A valine on an edge of the target's sheet offers its backbone for hydrogen bonding, beside a helix with hydrophobic side chains. This site belongs to a bacterial HicB family antitoxin of a type II toxin-antitoxin system, and the binder is a nanobody. No experiment backs the structures or binding outcomes here; all are computed predictions.

Target sequence: MDRRTYTVLLEPDPERGGFTATVPAIPEVVTEGDDETHALAMAREAIELYLRYADEKGLPLPVEPEPFRLAVVEVNVEALAAAE

Starting nanobody: QVQLQESGGGLVQAGGSLKLSCTASGLTSSISAMGWFRQIARKKREFVASITRRSGRINYLDSVKGRFIISRDDAKNTLYLQMNSLKPEDTAVYYCAASPFANLLYEEDLYAYWGQGTQVTVSS

Folding the sequences together gives this model.
């Protein structure tokens, strides 16, 4: 049995709460959940279904050899201050 | 672990209306979207309509757009398809389906759960 990991990005929905879940290594997978735990569970189910689908269709099975890294950069927006 | 049960099929005259229902039970938290498909005898299953649970995004088959209305009642875990201005070419077995996906909902192979189907017959 082959166990794989995939990075899941969780985009919060400020109006409804909950999250949209996307998978950078598998752009085809998009799902939604009521909270972080639920969104990750939905992502797992969608990934597993997608991998079966891809295998049956003869498509390459996506891999994520190393975890994606999340980084934050601070930017200066004083170029926009001309409008003030 | 999700069970889907359709109802509301039947015989109707061309130009008439019919409302299909689909009740979901079991582990319904595993559903991100639901949809309707139809199968005309000996043909491939055809996407009809879908709706996402959280965002409420709706898609329709072009030939039913403006005639069919998909909707949900969250309190009852029930999906509906209001079918208006029915034509003989709408005759099919209609299936309710549910998916952990919120996209690619036209693709039947990305639906994990299926109902047994309900017959809709539209006579001329």
């Amino acid at each position: 049995m082959d166990r794989r990991t995939y990075t899941v990005l969780l985009e919060p929905d400020p109006e409804r709460g909950g999250f949209t879940a996307t998978v950078p290594a598998i752009p085809e997978v998009v799902t939604e959940g009521d909270d972080e735990t639920h969104a990750l569970a939905m992502a797992r189910e969608a990934i597993e279904l997608y991998l079966r689908y891809a295998d049956e269709k003869g498509l390459p099975l996506p891999v994520e050899p190393e975890p994606f890294r999340l980084a934050v950069v601070e930017v200066n927006v004083e170029a926009l201050a001309a409008a003030e | 672990q999700v069970q889907l049960q359709e109802s509301g099929g039947g015989l109707v005259q061309a130009g008439g209306s019919l409302k299909l229902s689909c009740t979901a039970s079991g582990l319904t938290s595993s559903i991100s979207a639901m949809g309707w498909f139809r199968q005309i005898a000996r043909k491939k299953r055809e996407f009809v309509a879908s709706i996402t649970r959280r965002s409420g995004r709706i898609n329709y088959l072009d030939s039913v757009k403006g005639r069919f209305i998909i909707s949900r009642d969250d309190a009852k875990n029930t999906l509906y398809l209001q079918m208006n201005s029915l034509k003989p070419e709408d005759t099919a077995v209609y299936y309710c389906a549910a998916s952990p996906f919120a996209n690619l909902l036209y693709e039947e192979d990305l639906y994990a759960y299926w109902g047994q189907g309900t017959q809709v017959t539209v006579s001329s």

Numbering runs sequentially along each chain. At the start, the binder's CDR3 meets that valine, target Val30, and the helix, while CDR1 reaches target Thr31, His38 and Glu45, and CDR2 faces target Glu32 and Asp34. Each round makes substitutions in the current lead, and they carry forward only if predicted binding improves.

Problem 1: Is there any binding penalty from Ala102 to Val?

Solution: None; it is a predicted bonus, and the variant becomes the current lead. Valine keeps alanine's backbone hydrogen bond to target Val30 and its packing against target Val30, Thr31 and Glu32, although binder Arg54 and Ser55 lose some hydrogen bonds. The contacts do not explain the gain, but a beta-branched residue may favor the extended shape that strand pairing needs.

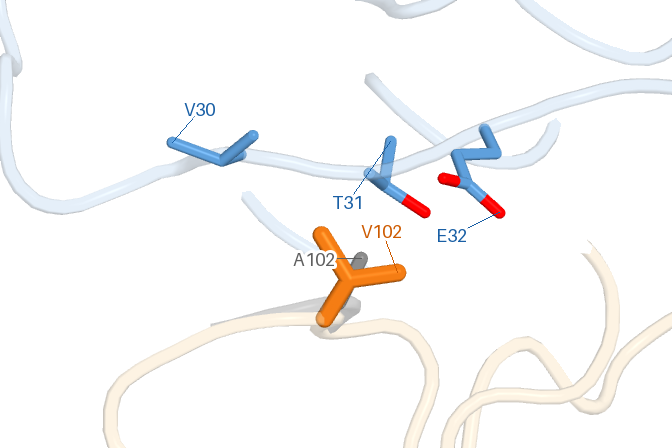
Ala102 to Val, with the old side chain gray, the new one orange, and target Val30, Thr31 and Glu32 blue. In every panel, a dashed line is a polar contact in that particular model; only those that persist from model to model count as bonds in the text.

Problem 2: Is the interaction likely to be reinforced by Pro100 to Ile?

Solution: No, it is predicted to be undermined. Isoleucine retains the backbone hydrogen bond to target Thr31 and the packing against target Glu45, Ala46 and Leu49, and even adds target Met42. Since added contact does not help, proline's ring may matter for shaping the loop.

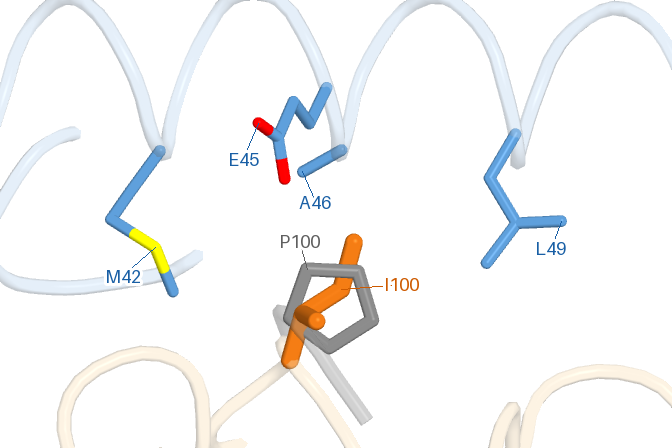
Pro100 to Ile beside target Met42, Glu45, Ala46 and Leu49.

Problem 3: Would a variant with Leu104 to Tyr, Asp109 to Arg, Leu110 to Lys and Tyr111 to Ile be preferred over the current lead?

Solution: No, the lead is predicted to bind far better, and the variant cannot be placed reliably. In the lead, binder Asp109 pairs with target Lys57 and, like binder Leu110, rests against target Tyr53. New positive charges near that lysine may be repelled, though no substitution is isolated.

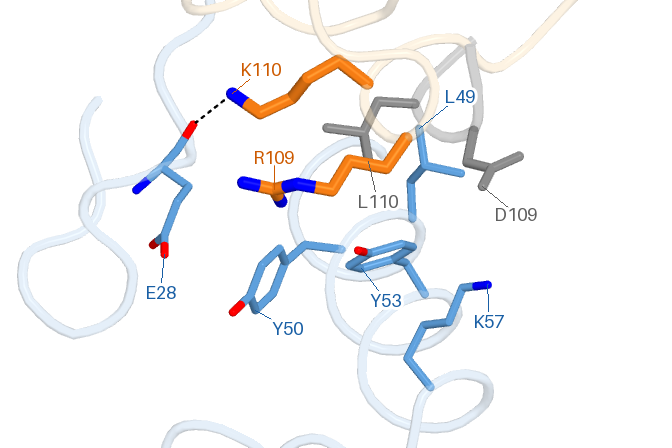
Asp109 to Arg and Leu110 to Lys near target Tyr50, Tyr53 and Lys57.

Problem 4: If we change Arg53 to Tyr, Arg54 to Thr, Val102 to Met and Asp109 to Leu, do we lose affinity?

Solution: Yes, predicted affinity falls steeply, and no dependable complex emerges. The round removes the binder arginines that pair with target Asp34 and the aspartate that pairs with target Lys57. Lost charge pairing is a plausible cause, but the longer methionine against the target strand could also contribute.

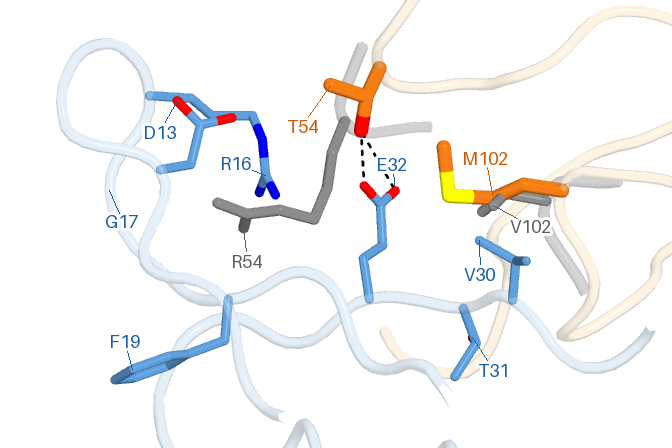
Arg54 to Thr and Val102 to Met with target Arg16, Gly17, Val30 and Glu32.

Problem 5: Is there any binding penalty from Ser30 to Asn, Pro100 to Phe, Ala112 to Ser and Tyr113 to Phe?

Solution: Yes, a large predicted penalty. Binder Asn30 gains contact with target His38 and Met42, but binder Phe100 trades target Ala46 and Leu49 for Met42, and binder Phe101 leaves target Tyr50. The other two positions have little contact before or after. The bulky ring may unseat the loop from the helix, though it is not tested alone.

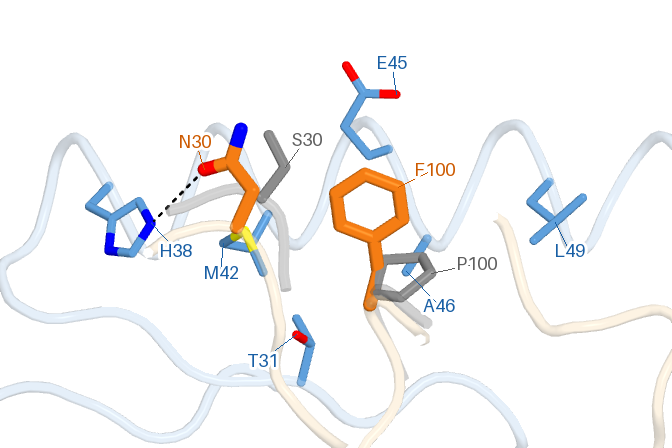
Pro100 to Phe and Ser30 to Asn near target His38, Met42, Glu45 and Leu49.

Problem 6: Is the interaction likely to be reinforced by Arg53 to Lys, Val102 to Tyr, Asn103 to Lys and Leu110 to Phe?

Solution: No, it is predicted to be severely undermined, leaving the binding arrangement uncertain. In the lead, binder Val102 and Asn103 both hydrogen bond to the target backbone at Val30. Larger side chains may disrupt this close fit, although the four effects cannot be separated.

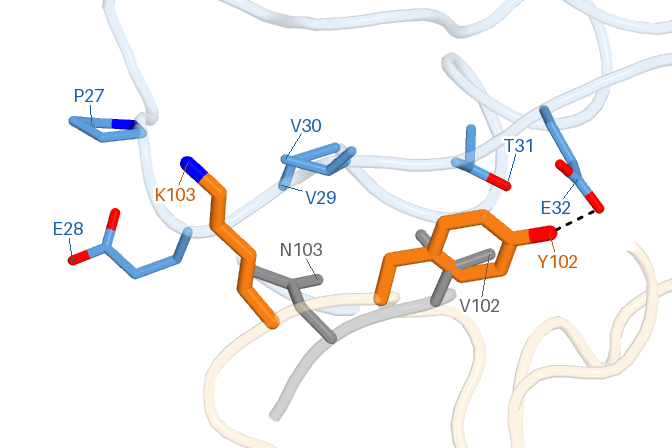
Val102 to Tyr and Asn103 to Lys along target Pro27 through Glu32.

Problem 7: Would the Asn103 to Leu variant be preferred over the current lead?

Solution: No, the lead is expected to bind far better, and this substitution alone leaves no trustworthy model of the complex. Asparagine hydrogen bonds to the backbone of target Glu28 and Val30. Leucine is similar in size but has no amide, which suggests that these bonds anchor the loop.

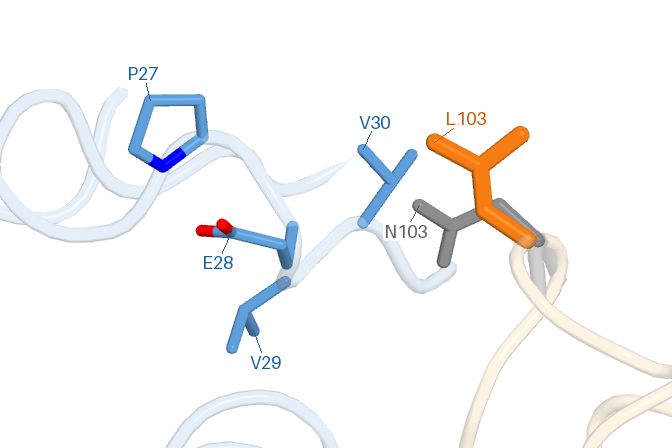
Asn103 to Leu beside target Pro27, Glu28, Val29 and Val30.

Problem 8: If we change Ser32 to Ala, do we lose affinity?

Solution: No, we gain predicted affinity, and Ala32 joins Val102 in the current lead. Serine hydrogen bonds to target Thr31, whereas alanine only grazes target Thr31 and Met42. Binder Arg54 also loses its backbone's bond to target Arg16. The contacts offer no clear reason for the gain; perhaps the serine's bond does not repay the cost of taking its hydroxyl out of water.

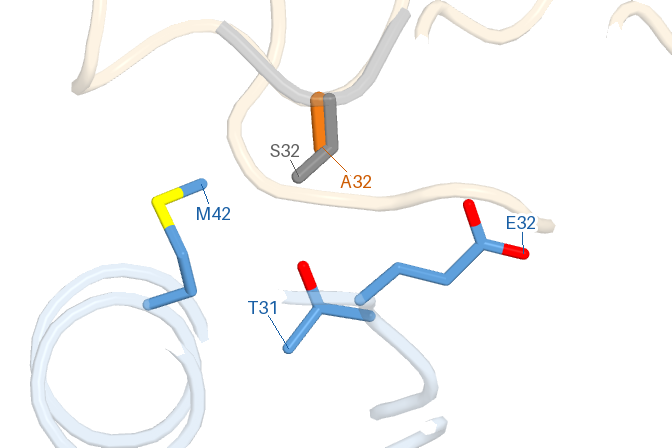
Ser32 to Ala near target Thr31, Glu32 and Met42.

Problem 9: Is there any binding penalty from Leu104 to Pro?

Solution: Yes, the computed penalty is heavy. Leucine's packing against target Glu28 disappears, and neighboring binder Asn103 loses its bonds to the backbone of target Glu28 and Val30. New polar contacts from binder Arg54 and Tyr113 do not compensate. Proline probably bends the loop enough to pull the asparagine out of position.

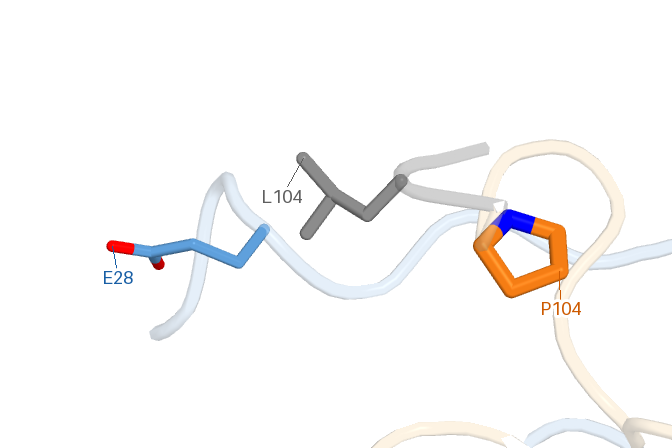
Leu104 to Pro beside target Glu28.

Problem 10: Is the interaction likely to be reinforced by Ser29 to Gly, Asn103 to Lys, Tyr111 to Ile and Ala112 to Val?

Solution: No, it is expected to weaken greatly, and the variant finds no convincing placement. In the lead, binder Tyr111 and Ala112 only brush target Leu49, and binder Ser29 bonds to target His38 through its backbone. Given round 7, losing binder Asn103 is the likeliest cause.

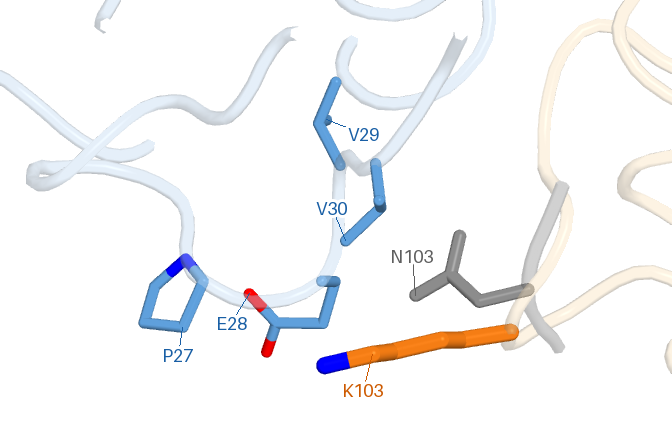
Asn103 to Lys, overlaid on the earlier design's pose, with target Pro27 through Val30.

Problem 11: Would a variant with Ser29 to Phe, Ala32 to Ile, Arg54 to Asp and Leu110 to Asp be preferred over the current lead?

Solution: No, predicted binding strongly favors the lead, and the variant's position is unresolved. One aspartate replaces the arginine paired with target Asp34, and another replaces the leucine lying against target Tyr50 and Tyr53. Charge repulsion and lost hydrophobic packing could both contribute, as could crowding by the isoleucine.

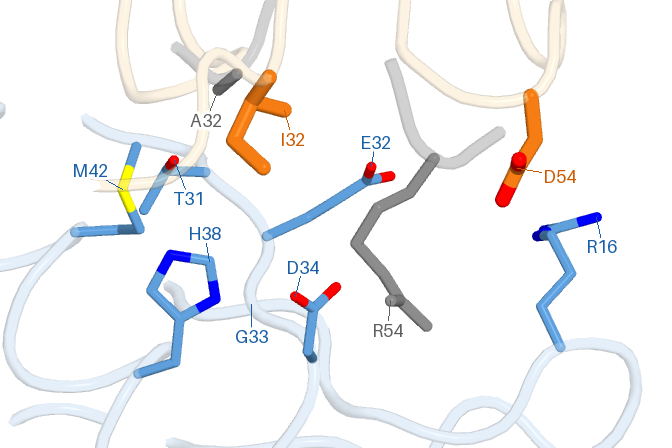
Arg54 to Asp and Ala32 to Ile, overlaid on the earlier design's pose, with target Thr31, Glu32, Asp34 and Met42.

Problem 12: If we change Phe101 to Leu, do we lose affinity?

Solution: No, predicted affinity is roughly kept, but without a gain the lead retains phenylalanine. Leucine still sits against target Val29 and Ala46 while giving up target Leu49 and Tyr50. A smaller hydrophobic side chain apparently suffices here.

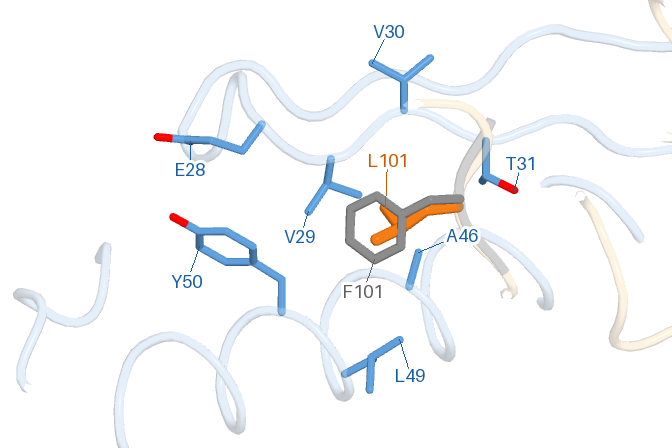
Phe101 to Leu among target Val29, Ala46, Leu49 and Tyr50.

Problem 13: Is there any binding penalty from Glu108 to Pro?

Solution: None is predicted, and no bonus either, so the lead stands. Neither residue makes lasting contact with the target, which may be why this part of CDR3 tolerates proline.

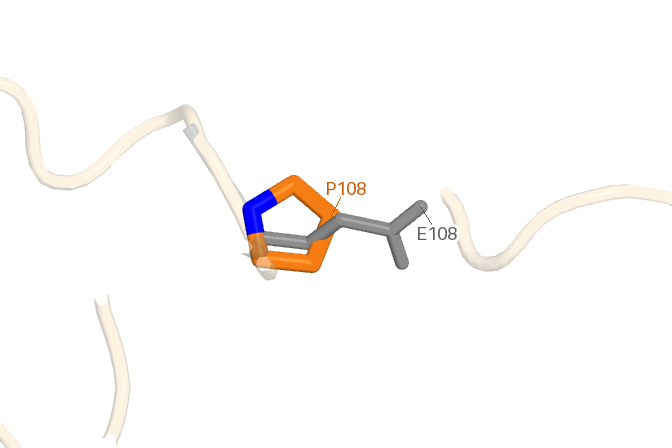
Glu108 to Pro, with no target residue near enough to draw.

Problem 14: Is the interaction likely to be reinforced by Ser29 to Asn?

Solution: No, it is predicted to stay much as it is, and the lead is unchanged. The hydrogen bond to target His38 comes from the binder backbone and survives the swap. Binder Ser30 loses its bond to target Glu45 at little apparent cost.

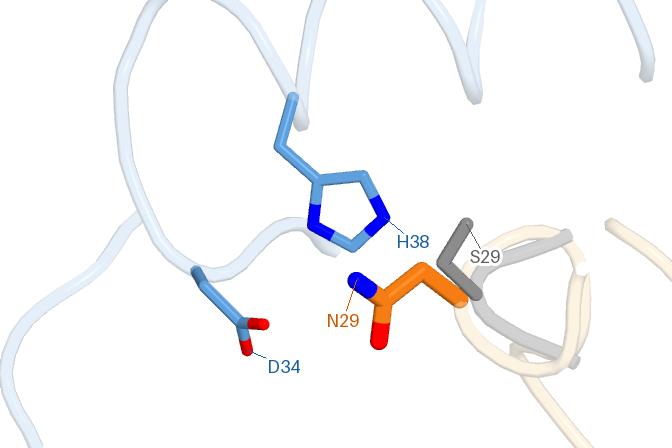
Ser29 to Asn near target Asp34 and His38.

Problem 15: Would a variant with Ser30 to Lys, Ala32 to Leu, Pro100 to Tyr and Tyr111 to Met be preferred over the current lead?

Solution: No, the lead binds far better in the prediction, and the variant yields no reliable structure. Larger residues replace binder Ser30, Ala32 and Pro100, which all face the target helix between Met42 and Leu49. Crowding is plausible, and the result agrees with the earlier replacements of Pro100 without singling it out.

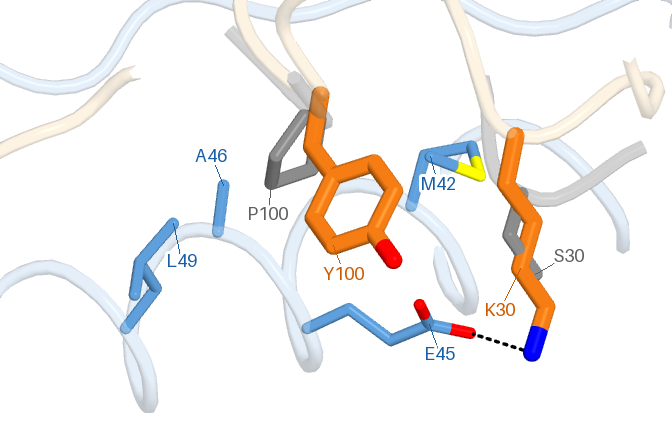
Pro100 to Tyr and Ser30 to Lys beside target Met42, Glu45, Ala46 and Leu49.

Problem 16: If we change Ser30 to Thr, Arg54 to Ser, Phe101 to Val and Leu110 to Phe, do we lose affinity?

Solution: Yes, modelled affinity drops sharply. Binder Ser54 lacks arginine's salt bridge to target Asp34 and its bonds to the backbone of target Arg16, Gly17 and Gly33. Binder Val101 keeps only target Ala46, and binder Thr30 loses the bond to target Glu45, while binder Phe110 still meets target Tyr50 and Tyr53. The arginine's lost network is a likely contributor, though it is not isolated.

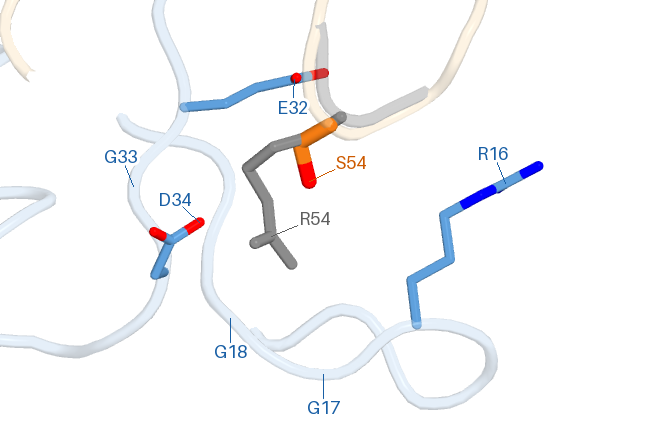
Arg54 to Ser with target Arg16, Gly17, Glu32, Gly33 and Asp34.

Problem 17: Is there any binding penalty from Ser29 to Phe, Ser30 to Arg, Phe101 to Leu and Asp109 to Gly?

Solution: None; the prediction is a bonus, and all four enter the current lead. Binder Phe29 settles against target Met42, while binder Arg30 forms a salt bridge with target Asp34 and takes over the backbone bond to target His38. Binder Leu101 keeps only target Ala46, and Gly109 gives up the salt bridge to target Lys57. Binder Ser55, Glu107 and Tyr113 gain hydrogen bonds to target Glu32, Tyr53 and Glu45, respectively. Leu101 alone is neutral in round 12, so the new CDR1 contacts may drive the gain, but the credit cannot be divided.

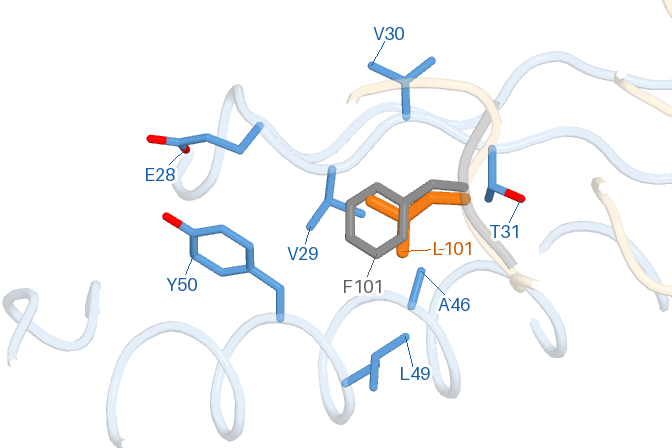
Phe101 to Leu with target Val29, Ala46, Leu49 and Tyr50.

The best design overall comes from round 17 and is predicted to bind far better than the start. It carries Ser29 to Phe, Ser30 to Arg, Ser32 to Ala, Phe101 to Leu, Ala102 to Val and Asp109 to Gly.

Final nanobody: QVQLQESGGGLVQAGGSLKLSCTASGLTFRIAAMGWFRQIARKKREFVASITRRSGRINYLDSVKGRFIISRDDAKNTLYLQMNSLKPEDTAVYYCAASPLVNLLYEEGLYAYWGQGTQVTVSS

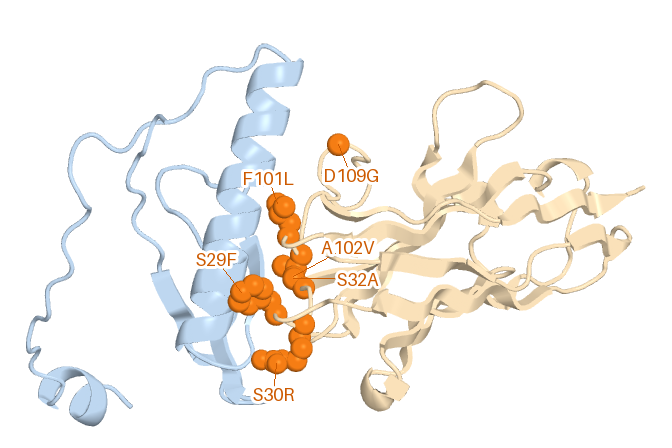
The whole final complex, with the target pale blue, the binder pale orange and side chains that differ from the start as orange spheres.

The predictions favor a binder whose CDR3 follows the target backbone around Val30 while covering the nearby helix. In the binder, that means proline at 100, a hydrophobic phenylalanine or leucine at 101, valine at 102 and especially the amide of Asn103, with Leu104 beside it. They also favor binder arginines at 30, 53 and 54 around target Asp34, Phe29 against target Met42, and Leu110 against target Tyr50 and Tyr53, although that evidence comes from combined substitutions. Binder position 32 does best with a small alanine, while Glu108 and the salt bridge from Asp109 appear dispensable.

The predictions argue against replacing binder Asn103, putting proline at 104 or exchanging Pro100 for a bulkier residue. Less certainly, they also disfavor large side chains at binder positions 32 and 102, and removing the arginines that face the target's acidic patch.